Fitting a nanobody to a hydrophobic patch with acidic neighbors

An exposed hydrophobic patch with acidic neighbors sets a binder two tasks: covering the nonpolar side chains, and giving nearby carboxylates and backbone groups either a partner or access to water. Such a site occurs on the Peptidase S12 Pab87-related C-terminal domain-containing protein from Paenibacillus.

The target sequence is: MGQKKEAAVTSEPVTNSKTPSDEKESIVPMSASLLDLAGTYVHAGYGEMIVELVDGGLRAGYNSMLFPLTHQNANQFELHVTEFDIKTKATFLTDSNGSVDRLSVILLLEPGAKEIEFVRITSGSK

The starting nanobody, of 119 residues, is: QVQLVESGGGLVQAGGSLRLSCGASGTIVDFSVMGWYRQASGKQRELVASIFGNGGTTYADSVKGRFTISRDNAKNTVYLQMNSLKPEDTAVYYCKALSFTGPKMGFYWGQGTQVTVSS

Predicted complex (target, then binder):
């Protein structure tokens, strides 16, 4: 009677290549909505990056330039510098409460360049 | 005002070589990436090659092994050595650069230089 569940478990899902949980291990869901990612992120040396949600997609504004952000995995996005077809990593980071409070970008565009961390500011006084 | 200026274009026979140069007036701008685009008559613009401040390079598949991009960071100058030229390399070549930091951030480009490869 109970071996029907084990036969299904042993032949199809537990072959470890087709179970949903195995496929999910390579993709981590986003911890925040796209709207929650929008905001202003600042760095003392690199200035201000403004993230907007427009027509269902995110864009990063930096020094009067606009760059599409394409979701990759979890809170990681690809920032596209379309002029040179450069794709660089942009990751939204959360505090201990799960709120997005930082944006990490490989801003210098060089292969192997270090990430630059921008800190989200609160817009309550505006 | 910073402006990019290309030179080295011209007419050349198939199989020949040209070297394009591009320099910035004012030379104070620190470019994160410099590179070359080309546009043949009636075609879409194509990124040919790019070079980062650390020397990393990219090439379009159509030019790999024939073209070499280099830069002189002290002069803020980028070069494109074009060898084994083919008629399909005929285009206007545009120098472009991006400064991603500092007081003069933004994109910079020149007016282009014509390269014509005759068969």

Numbering is sequential along each chain and follows no antibody scheme. Every structure and effect described here comes from computational prediction, not measurement.

At the start, binder residues V33, Y37, L47, K96, L98 and F107 surround target F84, and K96 forms a salt bridge with target E83. Each trial makes swaps in the binder and is compared with the incumbent, the best design so far.

In silico, the first trial, V33L/A97P/F100G, should lower affinity for the target. V33 in CDR1 lies against target F84 and I86, while F100 in CDR3 covers target M65, F67, L107 and L109. Glycine removes that cover and proline restricts the backbone, but the variant cannot be placed reliably, so the cause is uncertain.

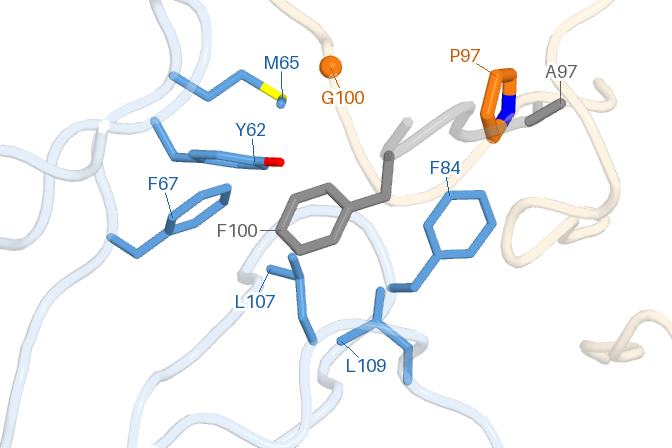
F100G and A97P are shown near target M65, F67, F84 and L109, with old side chains gray, new ones orange and target residues blue. In every panel, a dashed line is a polar contact in that particular model; a bond that most other predictions lack is treated as absent in the text.

In trial 2, the G35F/F52L variant's computed affinity declines relative to the incumbent. G35 in CDR1 only grazes target F84, whereas F52 in CDR2 spans target I86, L109, E110 and P111. No dependable pose emerges. A ring at position 35 may crowd the interface, or leucine may cover too little.

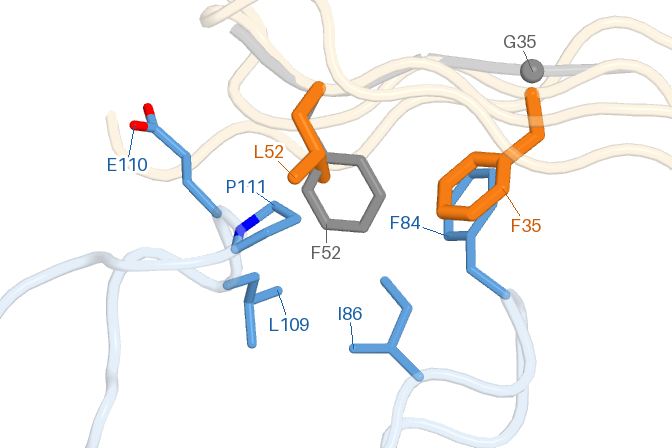
F52L and G35F are shown with target F84, I86 and L109 to P111.

Should K96R/F107I, trial 3, be adopted, the target is expected to be held more weakly. Both original CDR3 residues touch target E83 and F84, and F107 also reaches target M65 and V81. The new arrangement is unresolved, but keeping a positive charge and a hydrophobic group seems insufficient when their shapes change.

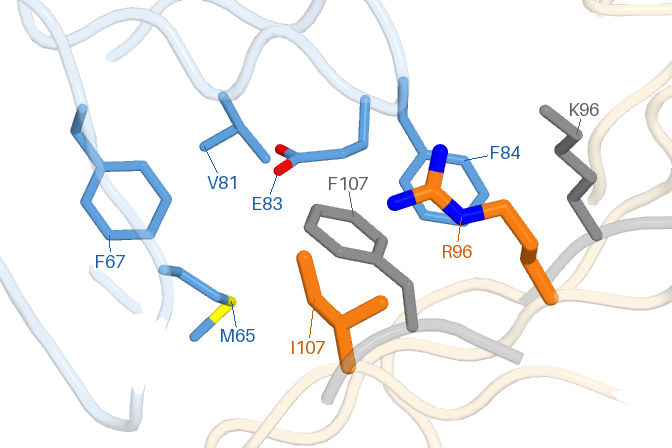
F107I and K96R are shown with target M65, V81, E83 and F84.

The binder with T57A/F100V, trial 4, is predicted to outbind the incumbent. Position 57 in CDR2 has no lasting contact before or after. V100 trades the broad contacts of phenylalanine for target L108, and the binder shifts. Its S32 and P103 gain hydrogen bonds to target L109 and N63, respectively, while its L98 leaves target F84. Valine may permit this reseating while retaining some nonpolar surface, although neither swap is tested alone. Both are carried forward.

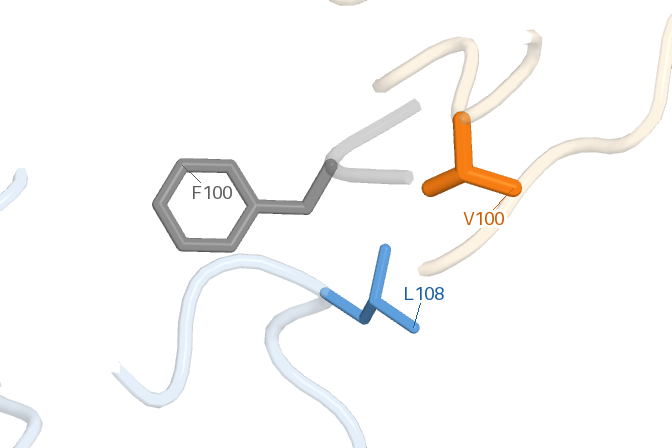
F100V is shown beside target L108.

Trial 5 evaluates N54S/G102P, and this binder is modelled to bind far more strongly than the incumbent. Where N54 in CDR2 rested on target P111, S54 hydrogen bonds to target E110 through both backbone and side chain. In CDR3, P102 settles against target Y46, which glycine only brushed, and the V100 backbone gains a hydrogen bond to target Y62, although S32 loses its bond. A hydroxyl suits a carboxylate, and proline may steady the loop against the aromatic ring. Both swaps are kept.

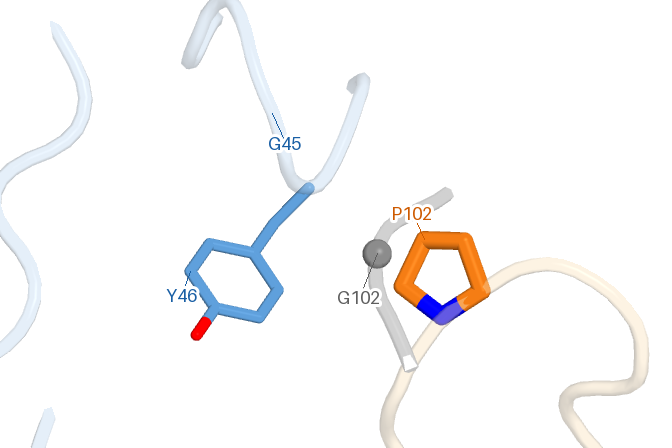
G102P is shown with target G45 and Y46.

In silico, G35R/S54T, trial 6, should lower affinity sharply. R35 gains a hydrogen bond to the backbone of target F84, but binder L47 and S50 lose contact with that residue, and binder Y37 loses its bond to the backbone of target E83. T54 touches target E110 without either of serine's hydrogen bonds. One new bond apparently cannot repay these losses.

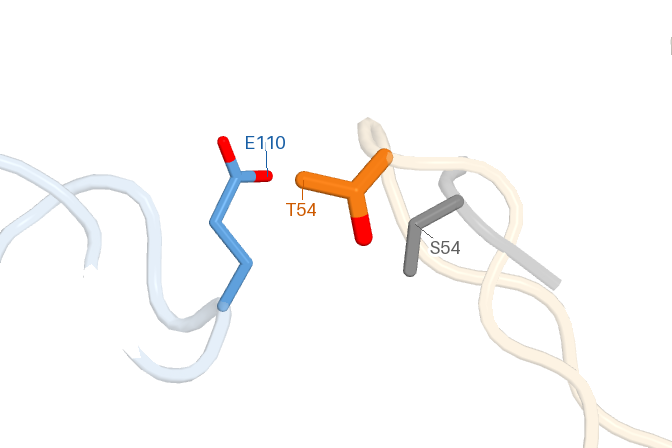
S54T is shown beside target E110.

In trial 7, the L98P/P102T variant's computed affinity falls far below the incumbent's. The swaps replace the leucine on target M65 and F84 and the proline on target Y46. Moving proline along CDR3 plausibly distorts the loop, though there is no trustworthy pose to confirm it.

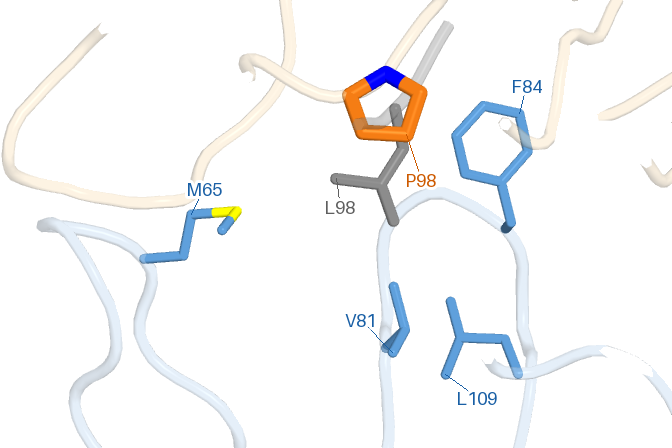
L98P is shown with target M65, V81, F84 and L109.

Should K96W/F107R, trial 8, be adopted, the predicted hold on the target will be much weaker. Tryptophan cannot form the salt bridge to target E83, and arginine puts a charge where a ring met target M65, V81 and F84. These are chemical inferences, since the variant's placement is uncertain.

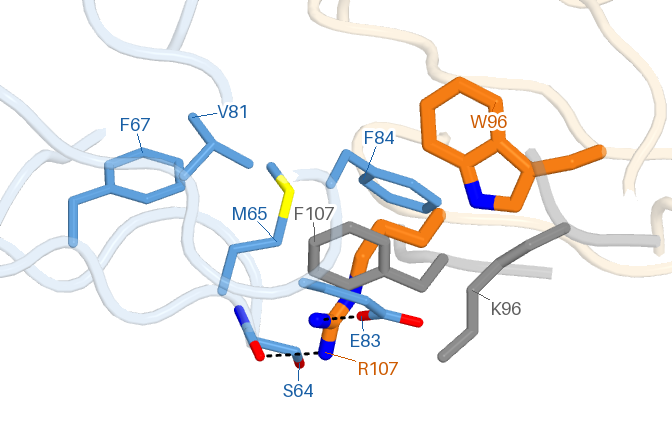
F107R and K96W are shown with target M65, V81, E83 and F84.

The binder with G35D/G53N, trial 9, is predicted to underperform the incumbent by a wide margin. The two glycines lightly touch target F84 and E110, respectively. Aspartate may suffer beside a nonpolar ring, and asparagine may strain the CDR2 turn, but no reliable structure separates these possibilities.

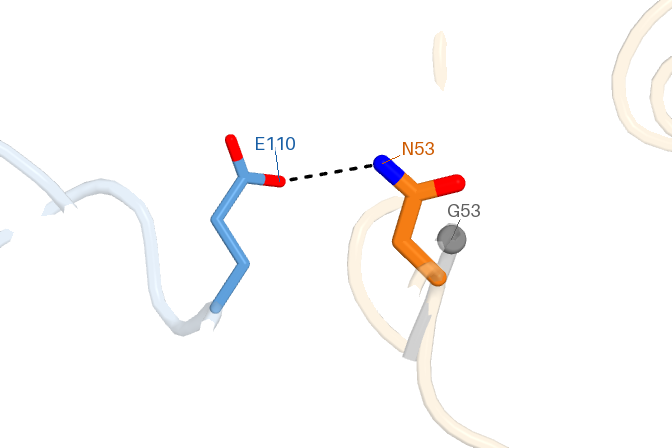
G53N is shown beside target E110.

Trial 10 evaluates S54R/G106L, which is expected to bind far more weakly than the incumbent. Despite its complementary charge, R54 keeps only the backbone hydrogen bond to target E110. L106 finds no stable contact, and nearby in CDR3, V100 loses its bond to target Y62 and L98 leaves target M65. Binder M105 gains contacts with target M65 and F67, suggesting a loop that has rearranged at a cost.

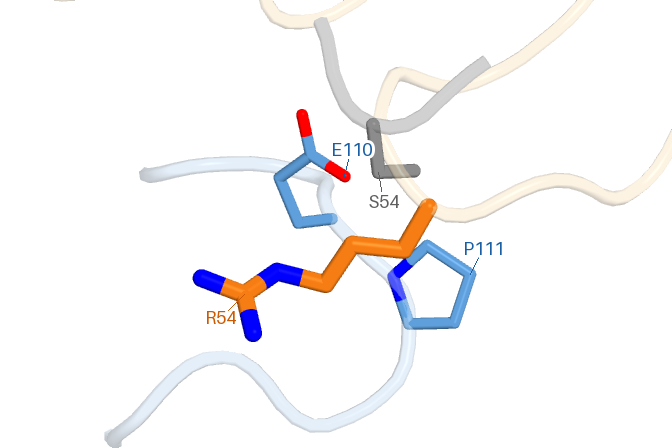
S54R is shown with target E110 and P111.

In silico, S32N/L98M/M105A, trial 11, should raise affinity. N32 in CDR1 turns a glancing contact with target L108 into a hydrogen bond to its backbone. M98 retains leucine's contacts with target M65 and F84 and adds F67, V81 and L109, probably because its longer, flexible chain follows the uneven patch. A105 still touches target N63 but gives up a backbone hydrogen bond there and contact with target Y62. The three swaps share the credit and enter the incumbent.

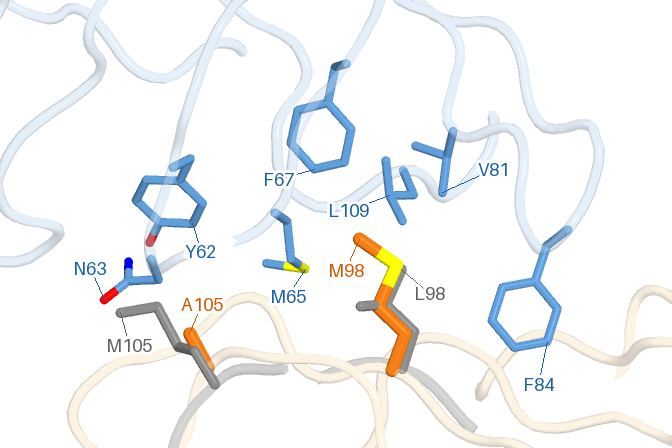
L98M and M105A are shown with target N63, M65, F67, V81, F84 and L109.

In trial 12, the F52K/M98V variant's computed affinity is on par with the incumbent's. K52 stays on target I86 and exchanges the ring's other contacts for a hydrogen bond to the backbone of target L109. V98 reaches only target F84. The contacts do not readily explain why so much lost packing costs so little. The incumbent stays.

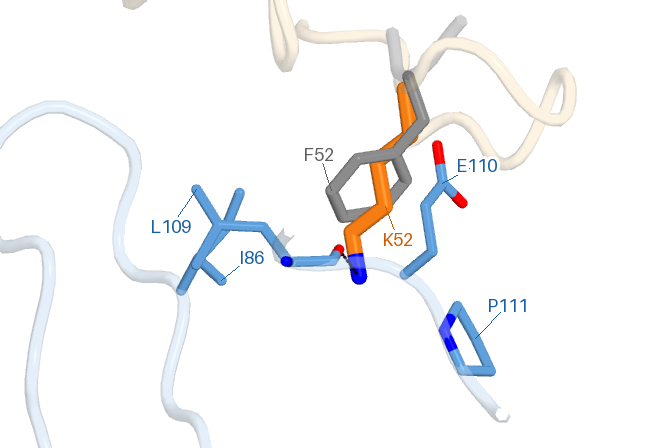
F52K is shown with target I86 and L109 to P111.

Should S54F/S99H/F107P, trial 13, be adopted, the target is predicted to be held more weakly. F54 lies on target E110 and P111 without serine's hydrogen bonds, and binder G53 loses its own backbone bond to E110. H99, like the serine before it, skims target M65. P107 touches target S64 and M65 but leaves V81, E83 and F84. Both polar and nonpolar losses may contribute.

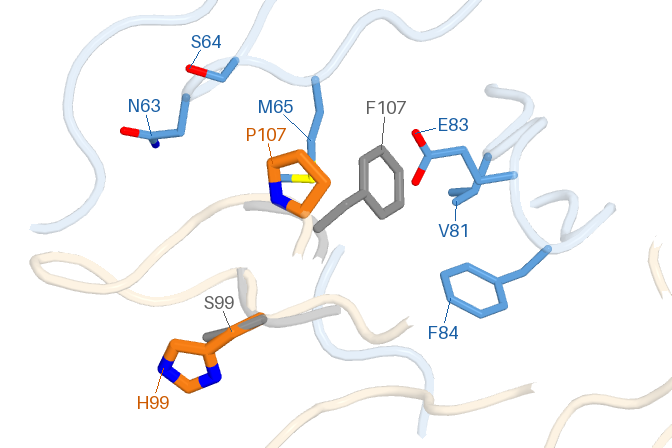
F107P and S99H are shown with target S64, M65, V81, E83 and F84.

The binder with S50Y/F52L, trial 14, roughly matches the incumbent in predicted affinity. L52 retains only target E110, and binder N32 loses its hydrogen bond, but Y50 extends from target F84 to I86. One CDR2 ring may be standing in for another. This also casts suspicion on G35F in trial 2, although the backgrounds differ. Neither swap is kept.

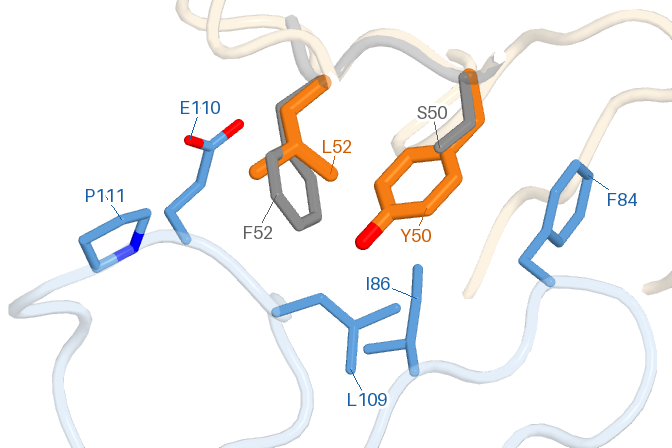
F52L and S50Y are shown with target F84, I86 and L109 to P111.

Trial 15 evaluates P102F/A105F, and this binder is modelled to bind far more weakly than the incumbent. F102 loses proline's contact with target Y46 and finds no lasting replacement, while F105 touches only target N63, as alanine did. The rings add no partners, and the loop probably loses rigidity.

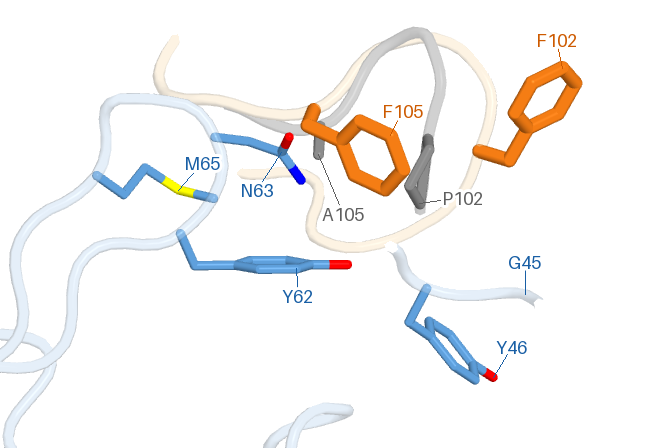
A105F and P102F are shown with target Y46, Y62 and N63.

In silico, S50N/A105L, trial 16, should lower affinity greatly. N50 adds a hydrogen bond to the backbone of target F84, and L105 adds contact with target Y62. However, binder L47 leaves target F84, and binder G53 loses its bond to target E110. These mixed changes do not fully explain so large a decline.

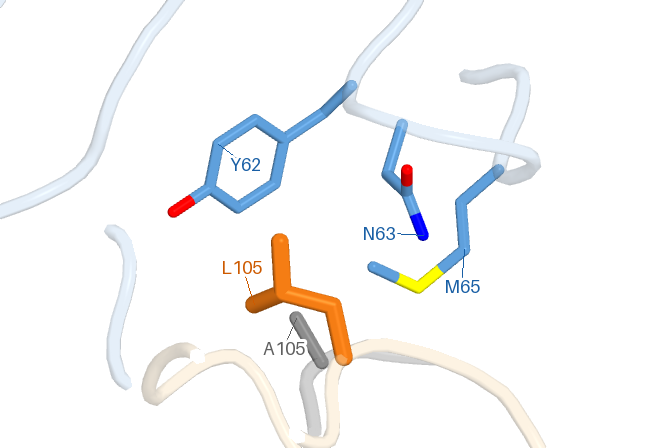
A105L is shown with target Y62, N63 and M65.

The best design overall is therefore that of trial 11, which carries S32N/N54S/T57A/L98M/F100V/G102P/M105A. Its interface is modelled with confidence, and its predicted binding is far stronger than that of the starting nanobody.

Its sequence is: QVQLVESGGGLVQAGGSLRLSCGASGTIVDFNVMGWYRQASGKQRELVASIFGSGGATYADSVKGRFTISRDNAKNTVYLQMNSLKPEDTAVYYCKAMSVTPPKAGFYWGQGTQVTVSS

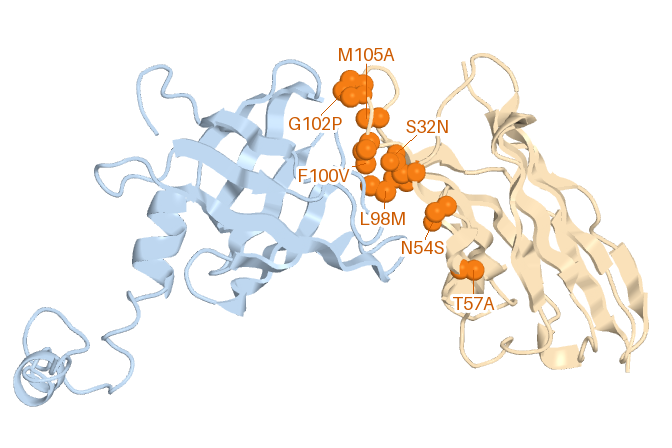
The final complex is shown with the target pale blue, the binder pale orange and the side chains that differ from the start as orange spheres.

Because the swaps come in groups, preferences at single positions remain inferences. The predictions favor a binder that encloses target F84 with V33, L47, a flexible nonpolar M98 and an aromatic F107, while its Y37 and K96 supply a hydrogen bond and a salt bridge to target E83. Around this center, they favor serine at 54 for target E110, asparagine at 32 and a compact valine at 100 for target L108, proline at 102 for target Y46, and a small residue at 105. Binder positions 52 and 98 tolerate some paired changes. The predictions disfavor bulk or charge at 35, replacing the glycines at 53 and 106, enlarging S54, disturbing the K96 and F107 pair, and placing proline at 97, 98 or 107.